User: My target is the preprotein translocase subunit SecB from Pseudomonadota: MTDEKLQRAINHLAISDVYLVASEARHGEEFNPKAAHALEGLKVQTMHLARRSEILETDKPDRYLLRIVLGFGVRWISESEVGKDAPQIRAFVEADYVAEYLMDERLEQDAIDAFALQNASYHVWPYWREYLMSQCERLRMPRLILPTKQFPDNQKQ

My starting design is an 88-residue minibinder: GEIREVDLDDAELEEYAKEILEELIEEIEEDPEATFRGAVFRFASEEARESFDFYLQREVEKNPNAEVALWRNEDGTLLVKIYVDKGQ

Here is the predicted structure of the unmutated complex.
Amino acid sequence: MTDEKLQRAINHLAISDVYLVASEARHGEEFNPKAAHALEGLKVQTMHLARRSEILETDKPDRYLLRIVLGFGVRWISESEVGKDAPQIRAFVEADYVAEYLMDERLEQDAIDAFALQNASYHVWPYWREYLMSQCERLRMPRLILPTKQFPDNQKQ
Amino acid sequence: GEIREVDLDDAELEEYAKEILEELIEEIEEDPEATFRGAVFRFASEEARESFDFYLQREVEKNPNAEVALWRNEDGTLLVKIYVDKGQ
């Protein structure tokens, strides 16, 4: 069902670029990872969003550029605050990436959205995975090794 | 917060995402000082969680004044926060 919208997008999009747009990595207020016991009881939350997409028309008919902005994030919180609406953030790493595609037919927004959350994320994931590992070391936070992404339809029961 | 246990098929998950969005928006609108509300969910499978995530993001995009944050916890639960811009 959703596979048909995704397949239509796959048929009409060709990856042309992936790059970082913005990032932030920092300790929360008053958090010191070197303080005694500072890292005990921390839990990790992750974020992954399709923030927006933009179709840019060219001067040639049926030739478009699709920009998809994807947001990624990790934050460390105290175990006792898991599930709270406003946990105190001990540290975080966030990054926005763009994936750009040549598009040979104007796609409907729902096809773009499906592609953004699945295939564009797959294209960007290795960049985010490596960036996150690097930032954990720089922040002196525990090393996070994210799993590799799998294609959405490769699950067998 | 209470963890909501969810064991629904894909069509039911799509409808449930719509219901959750409506519920959280109503809660925000009932409290004049609130700009967000959240809920925590546990799904029967990772595939179900991914489907709900997709459907909810899509529903939120239909509402120009609403945004969503989806935080995945290590234990497999999903924290959902809906934000509503009440300015203007």
């Amino acid at each position: 069902m959703t596979d048909e919208k995704l397949q239509r997008a796959i048929n009409h999009l060709a990856i042309s670029d992936v790059y970082l747009v913005a990032s932030e990595a920092r300790h929360g207020e008053e958090f010191n990872p070197k303080a005694a016991h500072a890292l005990e009881g921390l839990k990790v939350q992750t974020m992954h969003l399709a923030r927006r997409s933009e179709i840019l028309e060219t001067d040639k008919p049926d030739r478009y550029l699709l920009r998809i902005v994807l947001g990624f994030g990790v934050r460390w919180i105290s175990e006792s605050e898991v599930g709270k609406d406003a946990p105190q953030i001990r540290a975080f790493v966030e990054a926005d990436y763009v994936a750009e595609y040549l598009m040979d037919e104007r796609l409907e927004q729902d096809a773009i959205d499906a592609f953004a959350l699945q295939n564009a994320s797959y294209h960007v994931w290795p960049y985010w995975r490596e960036y996150l590992m690097s930032q954990c070391e720089r922040l002196r936070m525990p090393r996070l090794i994210l799993p590799t992404k799998q294609f959405p339809d490769n699950q067998k029961q | 917060g209470e963890i909501r246990e969810v064991d629904l098929d894909d069509a039911e998950l799509e409808e449930y995402a719509k219901e959750i969005l409506e519920e959280l928006i109503e809660e925000i609108e009932e409290d004049p000082e609130a700009t967000f509300r959240g809920a925590v969910f546990r799904f029967a499978s990772e595939e179900a969680r991914e489907s709900f995530d997709f459907y909810l993001q899509r529903e939120v995009e239909k509402n120009p004044n609403a945004e969503v944050a989806l935080w995945r916890n290590e234990d497999g639960t999903l924290l959902v926060k809906i934000y509503v811009d009440k300015g203007q």

How does it sit?

Advisor: Every structure and binding outcome here is computed, with nothing measured. The binder's third strand pairs with a target strand at Thr46, laying binder Trp71 across the target's sheet. Its second helix meets target Leu49 and Leu117, while its second and fourth strands touch the target's loop around Asp85.

User: How do valine 40 to histidine, glutamate 47 to histidine and tryptophan 71 to phenylalanine alter recognition of the target?

Advisor: Predicted recognition worsens greatly, and no reliable pose emerges. Binder Trp71 originally covers target Gln45, Thr46, Met47 and Arg75, Val40 touches target Gly83, and Glu47 has no steady partner. The smaller ring may cover too little, but these edits cannot be separated.

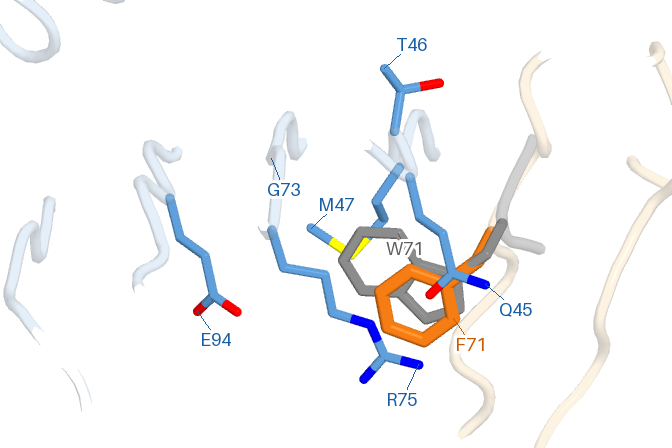
Tryptophan 71 to phenylalanine, with the old side chain gray, the new one orange and target residues, including Gln45, Met47 and Arg75, blue. The close-ups each come from a single predicted structure, whose polar contacts are dashed; a bond that most other predictions lack is treated as absent in the text.

User: True or false: phenylalanine 54 to aspartate with leucine 70 to methionine would boost affinity.

Advisor: False; predicted affinity goes down, and the binder's placement becomes uncertain. Its original Phe54 rests on target Ala114 and Leu117, and its Leu70 on target Leu49. A charge may suit that greasy patch poorly, though methionine could also contribute.

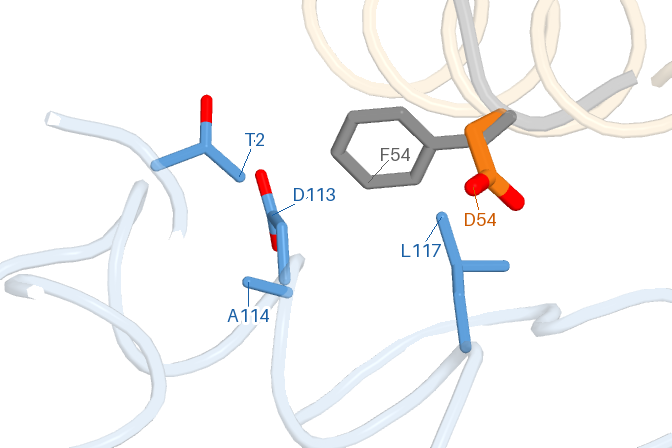
Phenylalanine 54 to aspartate, near target Asp113, Ala114 and Leu117.

User: Judge the glutamate 74 to valine variant: does binding drop?

Advisor: Yes, modelled binding drops sharply, leaving no dependable pose. The glutamate forms a salt bridge with target Lys43 and a hydrogen bond to the target's Val44 backbone. Valine's side chain can do neither, which probably explains the loss.

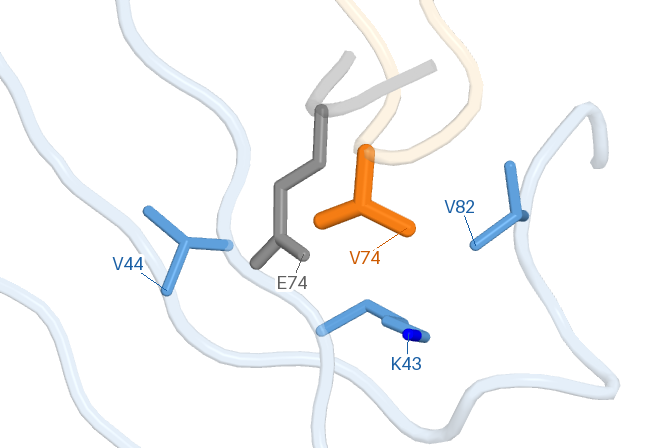
Glutamate 74 to valine, overlaid on the earlier pose beside target Lys43 and Val44.

User: Which direction does affinity move with valine 40 to phenylalanine?

Advisor: Far upward in the prediction, making this the best design so far. Valine touches only target Gly83, whereas the ring also reaches Lys84 and Asp85. Binder Phe36, Gly38 and Leu79 gain contacts with that loop too, suggesting the larger side chain helps seat it.

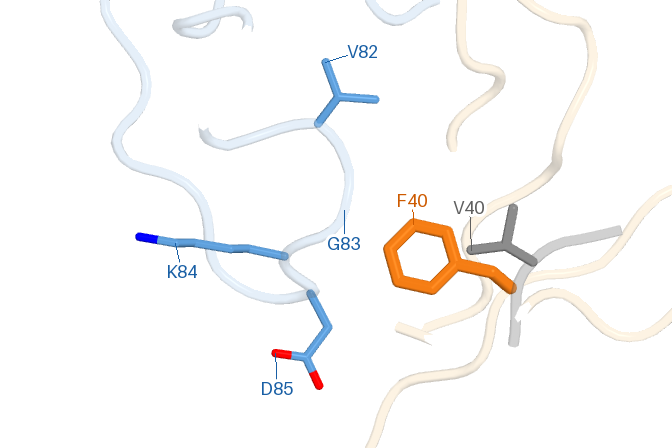
Valine 40 to phenylalanine, beside target Gly83, Lys84 and Asp85.

User: How do aspartate 53 to glutamine and phenylalanine 54 to leucine alter recognition?

Advisor: Predicted recognition improves, and both edits carry forward. Binder position 53, previously without a steady partner, hydrogen-bonds to the target's His48 backbone. Leucine keeps the ring's contacts with target Asp113 and Leu117 but loses Met1, and binder Gln57 gains a bond to the target's Ala50 backbone. Either edit could be responsible.

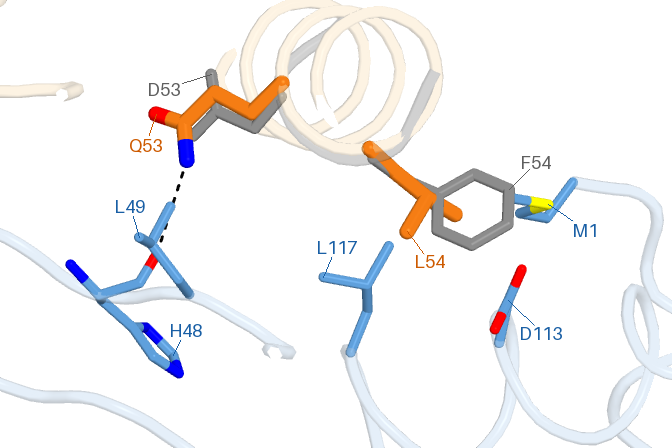
Aspartate 53 to glutamine and phenylalanine 54 to leucine, near target His48, Asp113 and Leu117.

User: True or false: glutamine 57 to methionine, arginine 72 to tryptophan and glutamate 74 to proline would boost affinity.

Advisor: False; computed affinity falls steeply, with no trustworthy placement. The replaced residues hydrogen-bond to the target's backbone at Ala50, Thr46 and Val44, respectively, so the edits may loosen the hold along that strand.

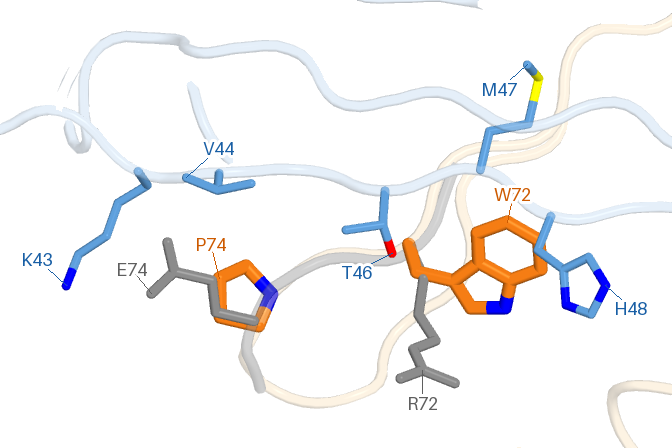
Arginine 72 to tryptophan and glutamate 74 to proline, near target Lys43, Val44 and Thr46.

User: Judge glutamine 53 to aspartate, glutamate 61 to arginine and arginine 72 to leucine together: does binding drop?

Advisor: No, predicted binding climbs, and this becomes the best design so far. Binder Glu61 only grazes target Arg51, while arginine lies against target Arg52 and Leu117, hydrogen-bonds to Ser53 and the Ala50 backbone, and pairs with Asp113. Binder position 53 loses its hydrogen bond, and 72 keeps its backbone pairing. Removing an acid near target Asp113 plausibly helps, though that edit is not isolated.

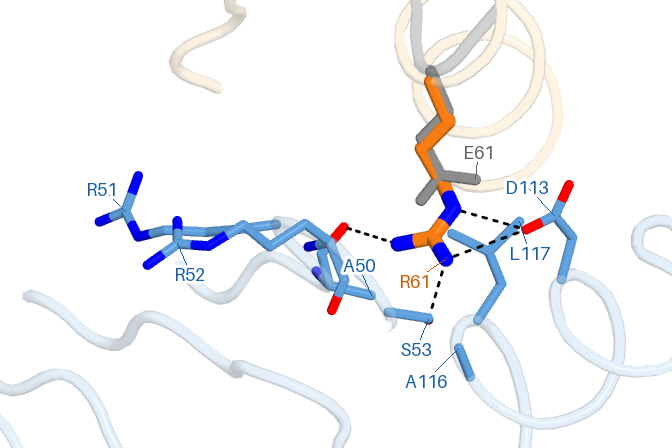
Glutamate 61 to arginine, with the old binder overlaid on the new pose, near target Ala50, Ser53 and Asp113.

User: Which way does affinity move with glutamine 57 to phenylalanine and leucine 79 to aspartate?

Advisor: Far downward, as modelled. The ring still touches target Leu49 but gives up Leu117 and the Ala50 hydrogen bond. Aspartate trades packing against target Asp85 for a bond to Gln45, and binder Phe40 loses part of its loop contact. Both sites may contribute.

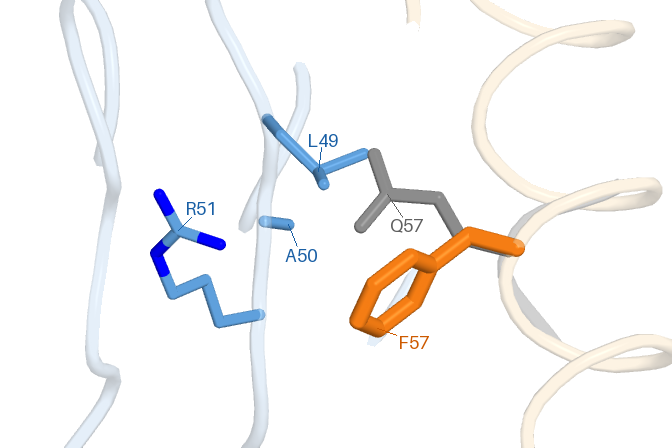
Glutamine 57 to phenylalanine, with the old binder overlaid on the new pose, near target Leu49, Ala50 and Arg51.

User: How does arginine 61 to methionine alter recognition?

Advisor: Predicted recognition is about unchanged, so arginine stays. Methionine loses the hydrogen bonds and salt bridge but rests against target Asp113 and Leu117. This suggests that packing by a long neutral side chain can replace those polar contacts.

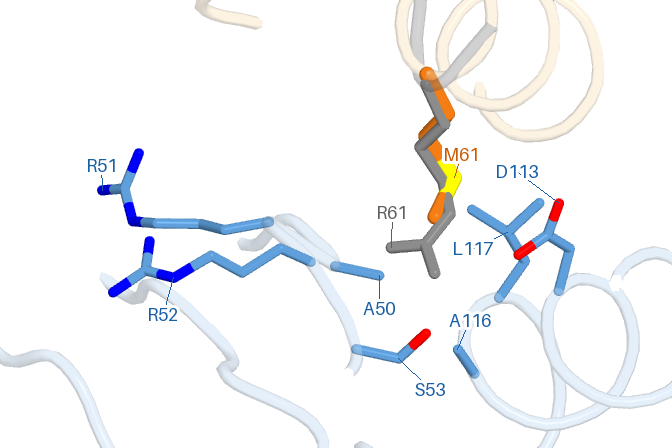
Arginine 61 to methionine, near target Ser53, Asp113 and Leu117.

User: True or false: leucine 72 to threonine with leucine 79 to glutamine would boost affinity.

Advisor: False; expected affinity falls a long way. Threonine keeps the backbone bond to target Thr46. Glutamine replaces packing against target Asp85 with hydrogen bonds to Gln45 and the loop backbone, while binder Phe40, Leu54 and Arg61 lose some packing. The new bonds may not repay the cost of taking polar groups out of water.

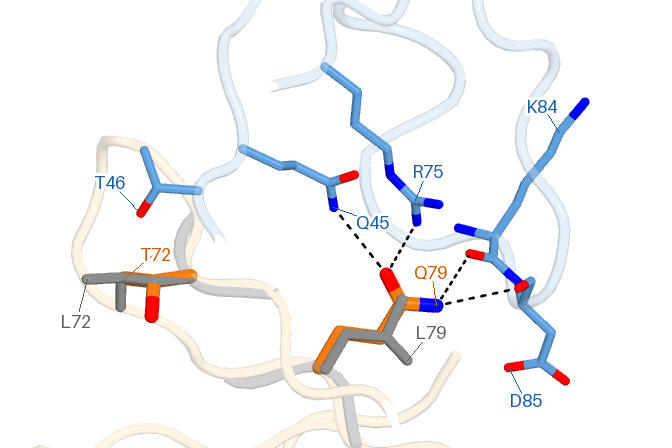
Leucine 72 to threonine and leucine 79 to glutamine, near target Gln45, Thr46 and Asp85.

User: Judge leucine 70 to valine with lysine 81 to alanine: does binding drop?

Advisor: Yes, predicted binding drops. Valine still touches target Leu49, but alanine loses lysine's packing and hydrogen bond at target Asp85. That is a plausible cause, although the shorter valine may matter too.

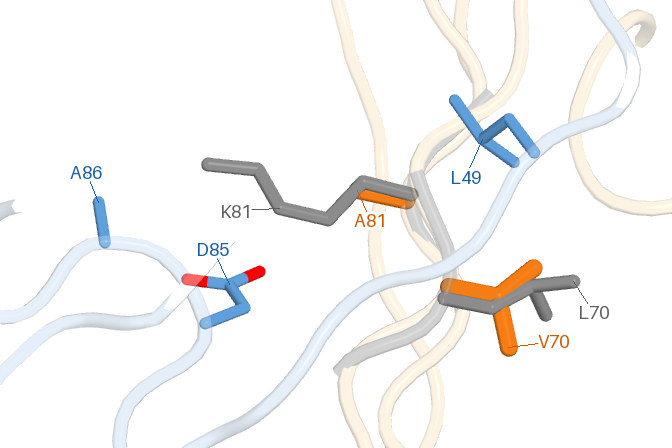
Leucine 70 to valine and lysine 81 to alanine, near target Leu49 and Asp85.

User: Where does affinity go with leucine 54 to valine, arginine 61 to lysine and asparagine 73 to threonine?

Advisor: Downward in the prediction. Valine exchanges target Gln118 for Leu117, and threonine preserves the bond to target Gln45. Lysine bonds to the target's Ala50 and Arg51 backbone but misses Asp113 and Leu117, which arginine and methionine both reach. Binder Glu74 also loses contacts, so the cause may be shared.

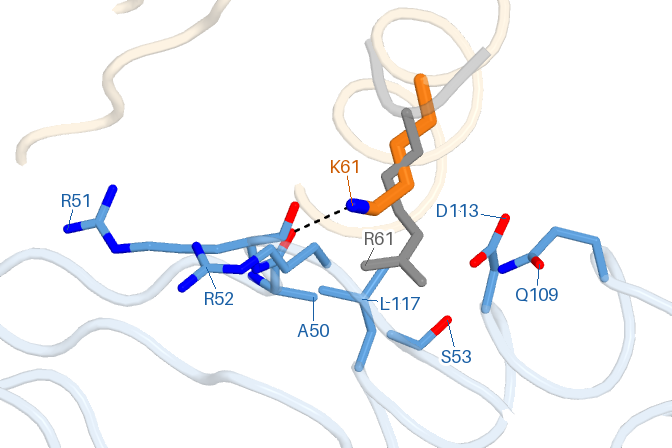
Arginine 61 to lysine, near target Ala50, Arg51 and Asp113.

User: How do phenylalanine 40 to valine and arginine 61 to glutamate alter recognition?

Advisor: Modelled recognition worsens greatly. Valine loses the ring's hold on the target loop, and glutamate turns the salt bridge with target Asp113 into a meeting of like charges. Probably both hurt.

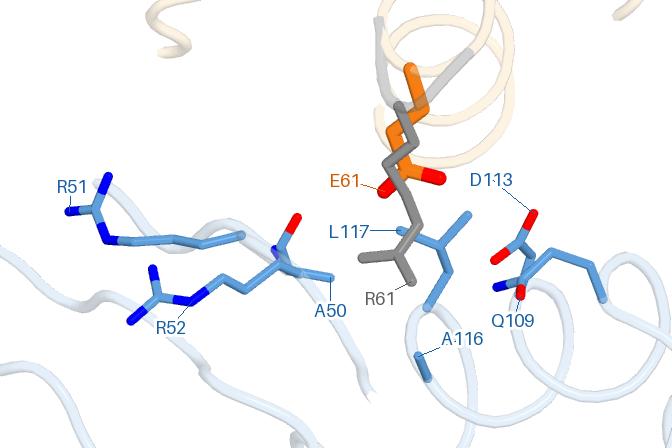
Arginine 61 to glutamate, near target Asp113 and Leu117.

User: True or false: glycine 1 to proline, leucine 54 to phenylalanine and glutamate 67 to arginine would boost affinity.

Advisor: False; predicted affinity stays about level, and none is kept. Proline loses glycine's backbone bond to target Gly83. Phenylalanine keeps target Gln118 and swaps Met1 for Leu117, while binder position 67 has no steady partner either way. The effects may be small or may cancel.

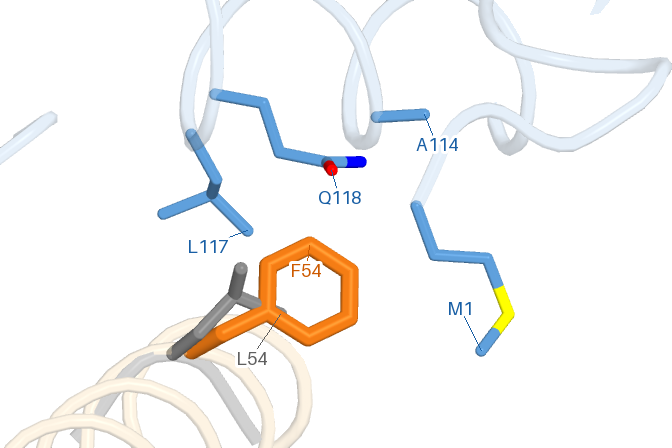
Leucine 54 to phenylalanine, near target Met1, Leu117 and Gln118.

User: Judge phenylalanine 36 to serine, glutamine 57 to leucine and tryptophan 71 to leucine: does binding drop?

Advisor: Yes, computed binding drops heavily, and the pose is unresolved. Binder Phe36 only brushes the target loop beforehand, whereas Gln57 bonds to target Ala50 and Trp71 spans the target's sheet. Losing the amide and the broad ring seems the likelier cause.

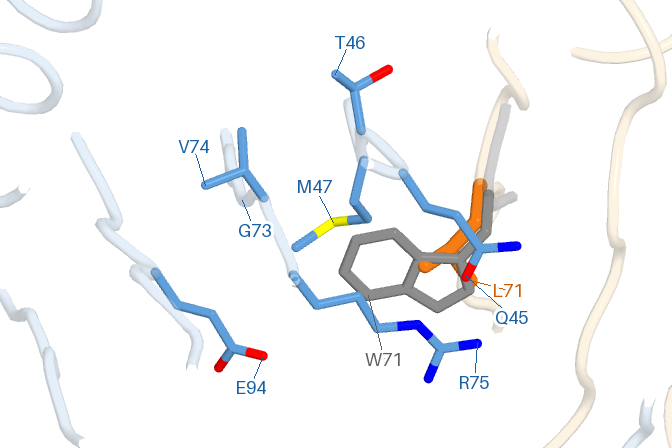
Tryptophan 71 to leucine, near target Gln45, Met47 and Arg75.

User: Which design is best overall?

Advisor: It carries valine 40 to phenylalanine, phenylalanine 54 to leucine, glutamate 61 to arginine and arginine 72 to leucine. It is predicted to bind far better than the start, with a confidently modelled interface.

Its sequence is: GEIREVDLDDAELEEYAKEILEELIEEIEEDPEATFRGAFFRFASEEARESFDLYLQREVRKNPNAEVALWLNEDGTLLVKIYVDKGQ

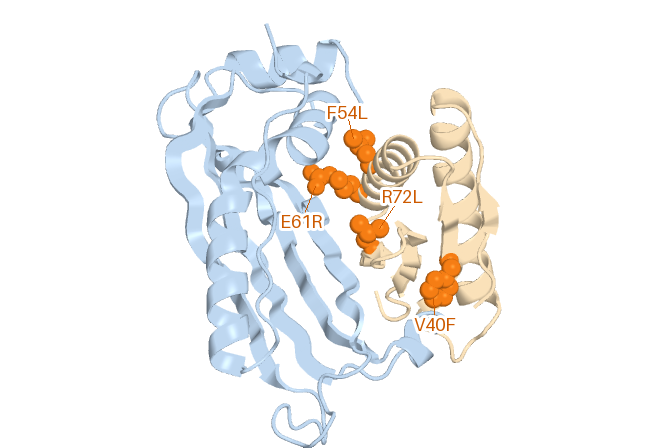
The final complex, with the target pale blue, the binder pale orange and side chains that differ from the start as orange spheres.

User: What does this target want from a binder?

Advisor: At the target's Gly83 to Asp85 loop, the predictions favor a large ring at binder position 40, supported by binder Leu79 and Lys81. Along the target strand, they favor backbone pairing through binder position 72, a broad tryptophan at 71 and glutamate at 74. Around target Leu49, Asp113 and Leu117, they favor hydrophobic binder residues at 54 and 70, a hydrogen-bonding glutamine at 57, and a long arginine or methionine at 61.

They disfavor acids at binder positions 54 and 61, polar replacements at 79 and smaller side chains at 71 or 81. Only positions 40, 61 and 74 are edited alone, so the other preferences are less certain.